The target is a bacterial YdhG-like domain-containing protein: MAASVFEDKATMPDDKMLAKALGKSNRLWQEIKKHLKAEYGELIEEWKFYGQKSGWILKTLLKKRNLFFFIPLKGSFHVSFVFGEKAVAAVEKSGLPKELITELKNARKYAEGRGLRIDVKNSADLEHIKKLVGIKVNN

The starting nanobody, numbered sequentially along its chain: EVQLVESGGGLVQPGGSLTLSCAASGFDSDLYSMAWYRQAPGKKRELVAFISTSGNTQYMDSVKGRFTISRDNAKNSVYLQMNSLRAEDTAVYYCAAIIFDGRPDSWGQGTLVTVSS

In silico complex, binder last:
């Protein structure tokens, strides 16, 4: 159950709220954004309220294509992808940790693809996110 | 609260047609991929039809060419047009909203479709 730390529909998150909620993890979040802007140019970011169960989630798009979601938590965050079959095949050949590849391959396949959710805790996780975004963009 | 309400089920003869409707409230359905599932007695719930946020559709093999999923974002609603119905289509049909991790997050109460001669 991936509940955002931001549960109040009336109050869309801003940068101050985000930094306070994430604490030390805010640096990792901002580094991801910096990398993506440098690599892919302007991305569209949209805070959306996905109901009381999920809360406010940050949707990240390249033009009209949904790339991934940031899910803010207290002191941490997750990044969520959905990968189709071409992208799953690319992840298998990517050099990402075998545990992560196995998790994706064993994930239940829904109509849109397979979900992969990364708990971003350190610089190694950051590097995994960078690779996964590249795979999503190219597939 | 997030709610999905199905309607349009009923008793129909083989070869007949029905249109199922799913009204969403408490959230904007165009933020979600949407799907219809069905569950026959004693069986697991199975995906019938899917429509993405961008309008791409997918169907289970046994309903291709007979069923059409569509959405009307202005009415916050999703539809399943079912044509050429068969006895094997008898099931409770559920509308589902598919959240950002690709799995169904919210379900309706279901609407019963019975195809019987």

Every structure and binding outcome here is predicted by computation, and none is measured.

## Asp105 to phenylalanine

Is the p.Asp105Phe mutant predicted to strengthen or weaken binding? It is predicted to weaken it. The swap replaces a CDR3 acid with an aromatic ring, but neither design is placed reliably on the target, so contacts cannot explain the result. The starting design remains the parent, the best design so far.

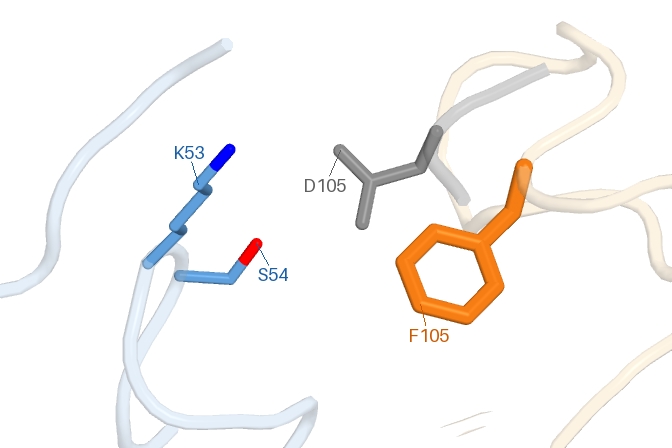
The p.Asp105Phe swap, with the old side chain gray, the new one orange, and target residues Lys53 and Ser54 blue. Only one of the repeated predictions is pictured each time, with dashes for its possible hydrogen bonds; the text goes by what most predictions agree on, which may be fewer bonds.

## Phe100 to asparagine

What does p.Phe100Asn do to the interaction? It loosens the predicted interaction. A large hydrophobic CDR3 side chain becomes small and polar, though the binding arrangement is too uncertain to say which contacts change.

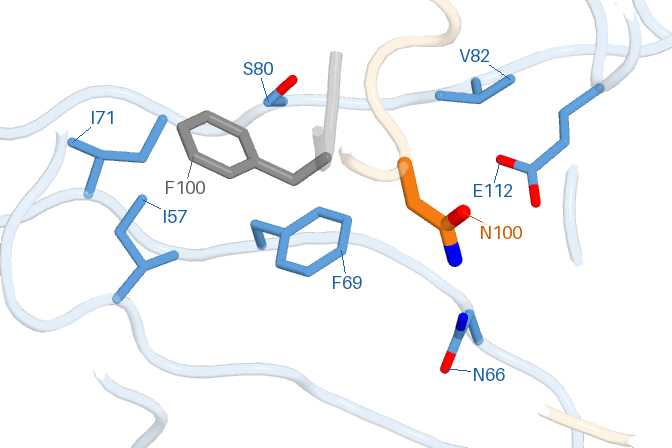
The p.Phe100Asn swap, with target residues including Ile57, Phe69 and Ile71.

## Phe50 to lysine

Does p.Phe50Lys improve binding? No, predicted binding gets worse. CDR2 trades a ring for a flexible, positively charged chain, again without a dependable model of the interface.

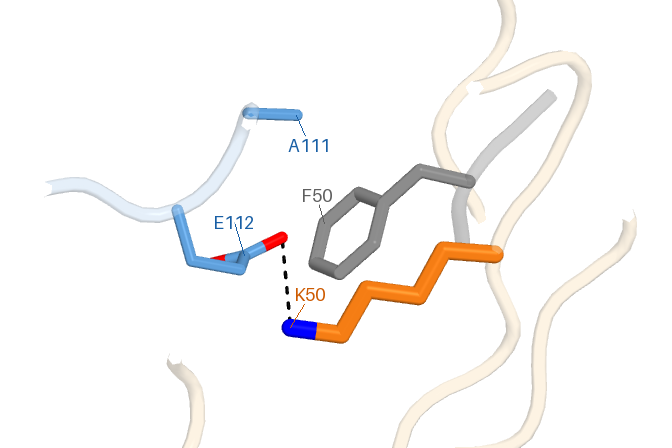
The p.Phe50Lys swap, with target Ala111 and Glu112.

## Gly102 to tyrosine

If we introduce p.Gly102Tyr, should we expect improvement? Yes, a large one is expected, and this mutant becomes the parent. The nanobody now has a confidently modelled position, with Tyr102 in CDR3 lying against target Val82 and Tyr110 and hydrogen bonding to target Glu112. The ring plausibly supplies an anchor that glycine cannot.

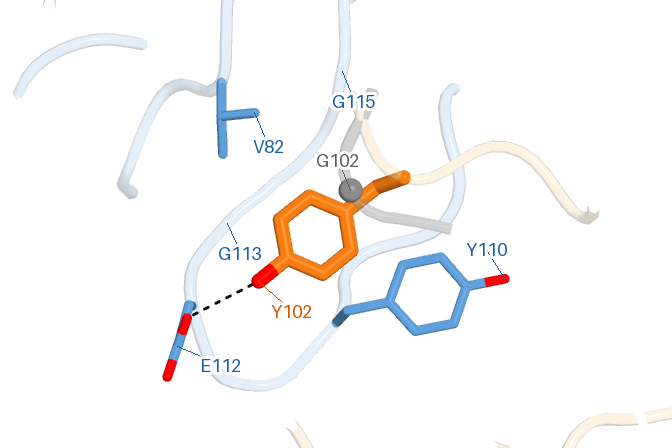
The p.Gly102Tyr swap, with target residues including Val82, Tyr110 and Glu112.

## Ile99 to histidine

Is p.Ile99His predicted to strengthen or weaken binding? It is predicted to weaken it. Ile99 in CDR3 only grazes target Ser54, whereas histidine hydrogen bonds to it, and binder Ser106 gains a bond to target Lys53. However, binder Tyr32 loses its packing against target Tyr50, which may outweigh these polar gains.

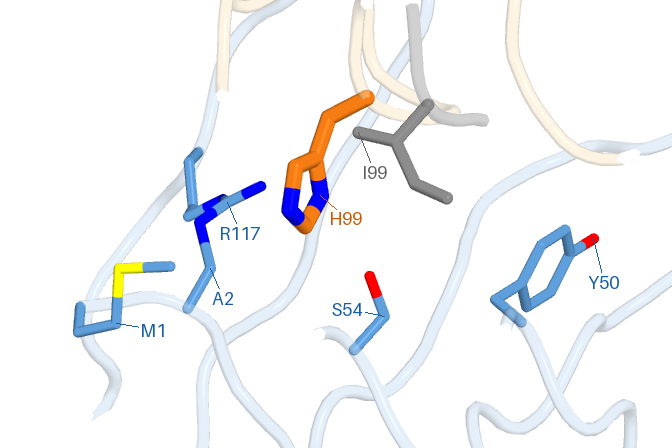
The p.Ile99His swap, with target residues including Tyr50 and Ser54.

## Ser106 to aspartate

How does p.Ser106Asp affect the interaction? It greatly loosens it in the prediction. A faint CDR3 contact with target Lys53 becomes a salt bridge, but binder Leu47 loses its packing against target Arg108 and Tyr110, as does binder Asp101 against target Ser80. The new charge pair may pull the nanobody out of a better fit.

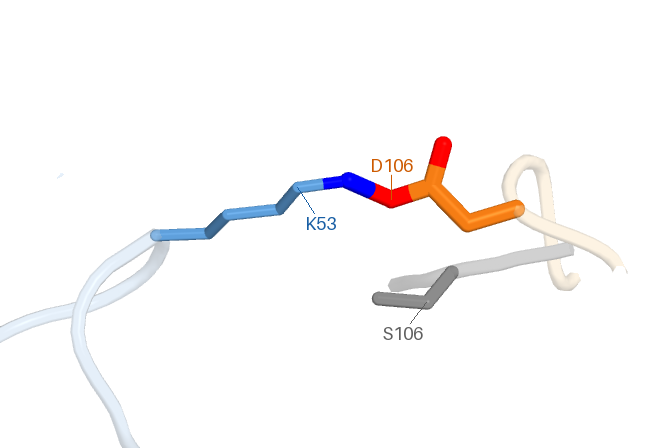
The p.Ser106Asp swap, with target Lys53.

## Ser52 to tyrosine

Does p.Ser52Tyr improve binding? No, predicted binding is far worse. The parent's Ser52 in CDR2 hydrogen bonds to target Glu112, while the mutant can no longer be placed with confidence. The ring is probably too bulky here.

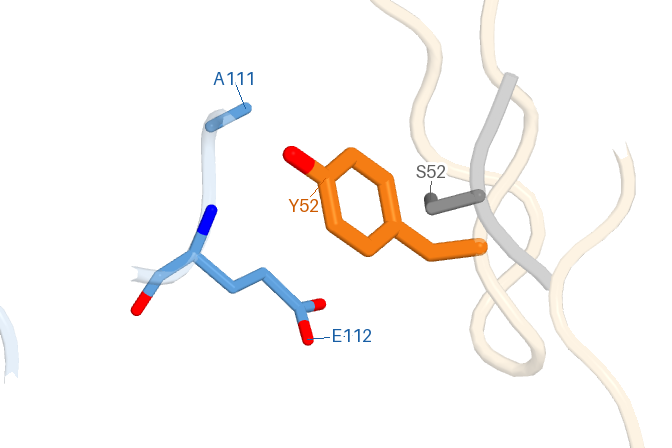
The p.Ser52Tyr swap, with target Ala111 and Glu112.

## Ser52 to threonine

With p.Ser52Thr, should we expect a better binder? No, expect a decline. Threonine keeps a hydroxyl yet rests against target Glu112 without serine's hydrogen bond, and binder Asn56 loses its bond to that glutamate too. Even an added methyl seems to disturb the geometry.

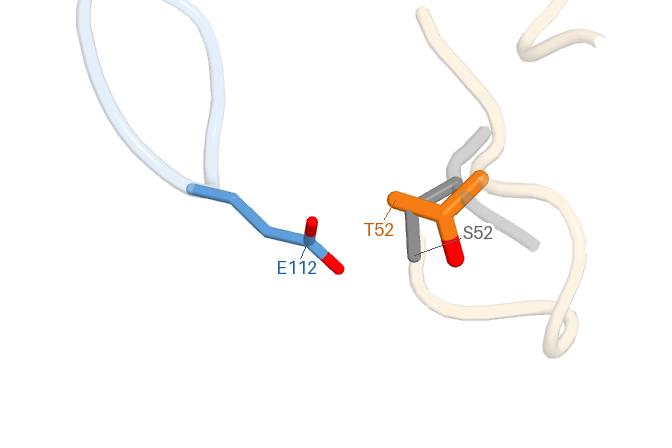
The p.Ser52Thr swap, with target Glu112.

## Phe100 to valine

Does p.Phe100Val strengthen or weaken predicted binding? It weakens it sharply in the model. Phe100 in CDR3 nestles against target Tyr50, Ile57, Phe69 and Ile71. Valine reaches the aromatics but misses the isoleucines, and binder Asp101 loses its hydrogen bond to target Ser80. Valine appears too short to fill this hydrophobic patch.

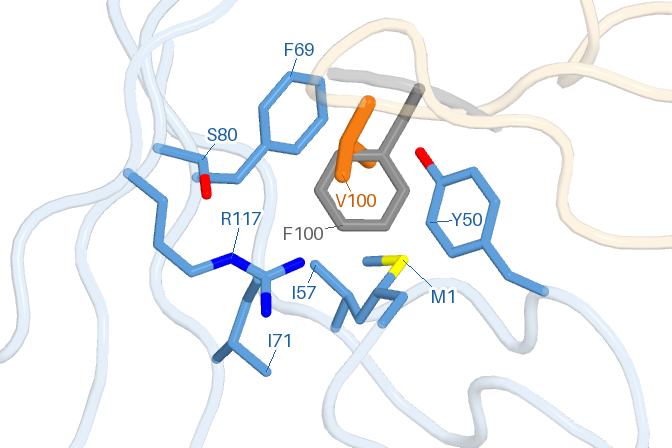
The p.Phe100Val swap, with target residues including Tyr50, Ile57, Phe69 and Ile71.

## Asp105 to arginine

What does p.Asp105Arg do to the interaction? It is predicted to loosen it. Binder Asp105 lies against target Lys53 and bonds to it through its own backbone. Arginine keeps the packing and hydrogen bonds to the backbone of Lys53 and to target Ser54. These contacts do not explain the decline, though a positive charge beside lysine may be unfavorable.

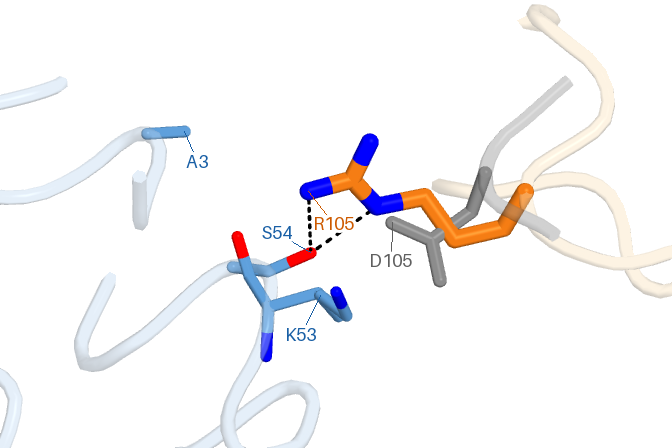
The p.Asp105Arg swap, with target Ala3, Lys53 and Ser54.

## Phe100 to proline

Does p.Phe100Pro improve binding? No, predicted binding is much worse. Like valine, proline keeps target Tyr50 and Phe69 but loses Ile57 and Ile71, and binder Asp101 stops bonding to target Ser80. New packing of binder Leu31 against target Lys48 and binder Arg103 against target Met1 apparently cannot replace the aromatic ring's reach.

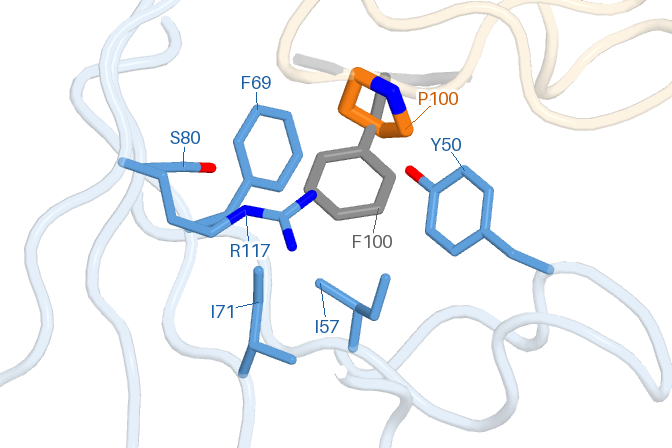
The p.Phe100Pro swap, with target residues including Tyr50, Ile57, Phe69 and Ile71.

## Tyr32 to phenylalanine

If we introduce p.Tyr32Phe, should the binder improve? Yes, improvement is expected, and this mutant becomes the parent. The CDR1 ring still lies against target Tyr50 but gives up the hydrogen bond to its backbone. Binder Val2 and Gly26 now meet target Gln52, and binder Phe100 reaches target Ser80, while binder Gln58 and Asp101 lose contacts with target Ala111 and Ser80, respectively. Removing the hydroxyl may let the interface settle differently.

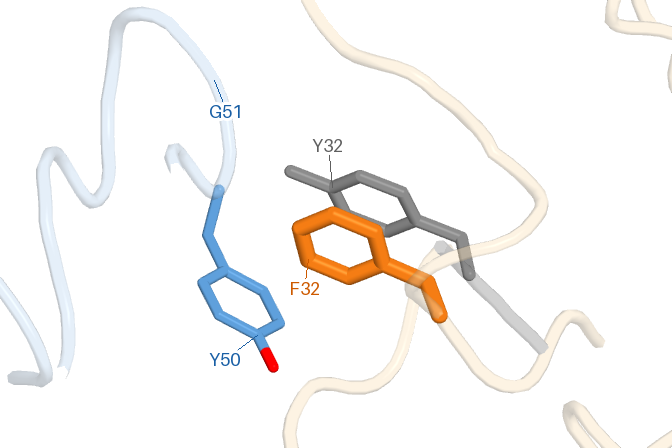
The p.Tyr32Phe swap, with target Tyr50 and Gly51.

## Phe50 to asparagine

Is p.Phe50Asn predicted to strengthen or weaken binding? It is predicted to strengthen it, making this the new parent. Phe50 in CDR2 presses against target Tyr110 and Ala111. Asparagine keeps the Tyr110 contact and hydrogen bonds to the Ala111 backbone, suggesting that a compact, neutral amide suits this loop. Binder Tyr37 gains packing against target Arg108, Gln58 regains target Ala111, and Asp101 bonds to target Ser80 again, while binder Val2 and Gly26 lose contacts around target Gln52.

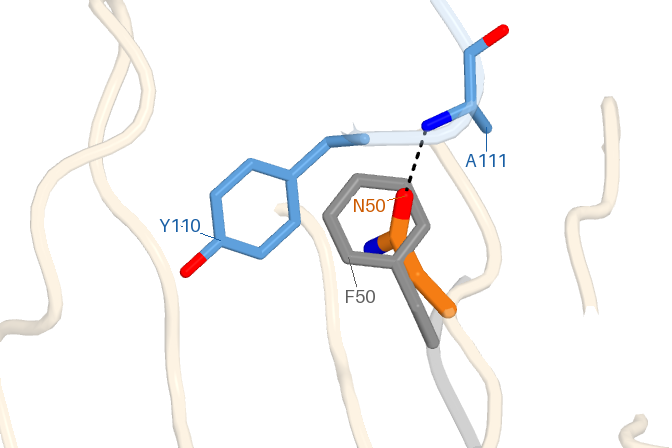
The p.Phe50Asn swap, with target Tyr110 and Ala111.

## Asp101 to serine

What happens to the interaction with p.Asp101Ser? It loosens in the prediction. Asp101 in CDR3 hydrogen bonds to target Ser80 and forms a salt bridge with Arg117. Serine instead meets target Val82 and Tyr110 and bonds backbone to backbone with Gly115. Among other shifts, binder Tyr102 trades target Val82 for Arg117, and binder Asn56 loses its bond to target Glu112. The acid may hold CDR3 in register.

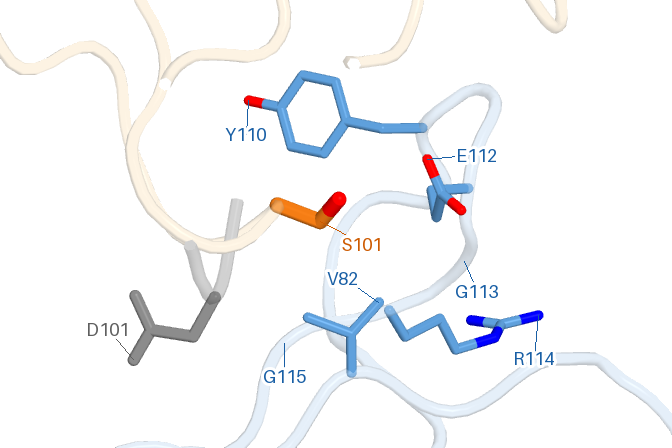
The p.Asp101Ser swap, with the old binder laid onto the new pose and target residues including Val82, Tyr110 and Gly115.

## Ser52 to histidine

Does p.Ser52His improve binding? No, predicted binding falls steeply. Histidine still touches target Glu112 but lacks serine's hydrogen bond, and binder Tyr102 loses its bond to that residue's backbone. As with tyrosine and threonine, extra bulk is the likely problem.

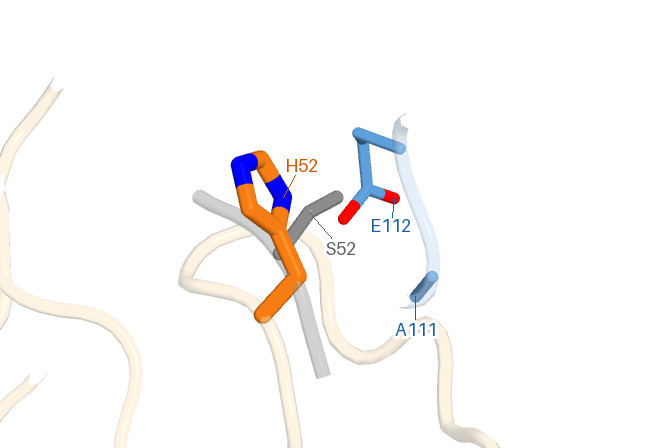
The p.Ser52His swap, with target Ala111 and Glu112.

## Pro104 to isoleucine

Should we expect p.Pro104Ile to improve the binder? No, expect no meaningful change, so the parent stays. Either CDR3 residue merely brushes target Tyr110, which probably leaves little to gain or lose.

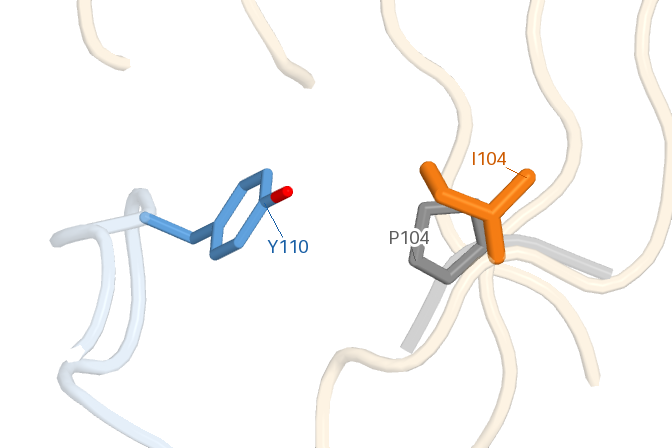
The p.Pro104Ile swap, with target Tyr110.

## What does this target want from a binder?

The best design, predicted to bind far better than the start, carries p.Tyr32Phe + p.Phe50Asn + p.Gly102Tyr: EVQLVESGGGLVQPGGSLTLSCAASGFDSDLFSMAWYRQAPGKKRELVANISTSGNTQYMDSVKGRFTISRDNAKNSVYLQMNSLRAEDTAVYYCAAIIFDYRPDSWGQGTLVTVSS

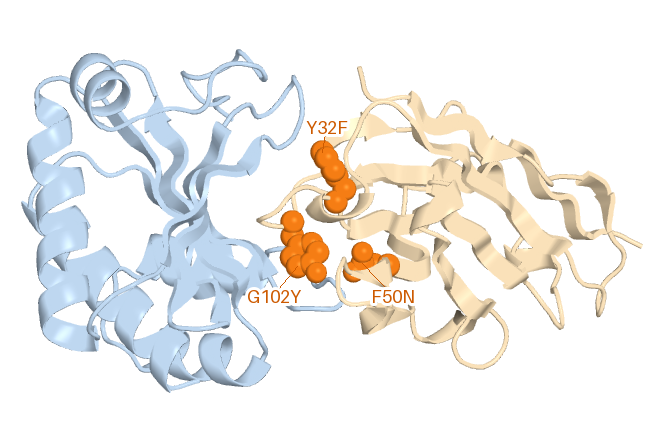
The whole final complex, with the target pale blue, the binder pale orange, and side chains that differ from the start as orange spheres.

The predictions favor a CDR3 with an acid between aromatic rings. Phe100 covers the target's hydrophobic patch of Tyr50, Ile57, Phe69 and Ile71, Asp101 pairs with target Ser80 and Arg117, and Tyr102 lies against target Val82, Tyr110 and Glu112. In CDR1, phenylalanine is preferred to tyrosine at position 32, against target Tyr50.

Along the target loop from Arg108 to Glu112, the models favor compact polar CDR2 residues, namely asparagine at 50 and serine at 52. Binder Asn56 and Gln58 add hydrogen bonds there, and framework Tyr37 and Leu47 add packing.

On the binder, the predictions argue against enlarging Ser52, shrinking Phe100, removing the acids at 101 or 105, and placing lysine at 50. They also disfavor histidine at 99 and aspartate at 106, where a new polar bond comes with lost packing elsewhere.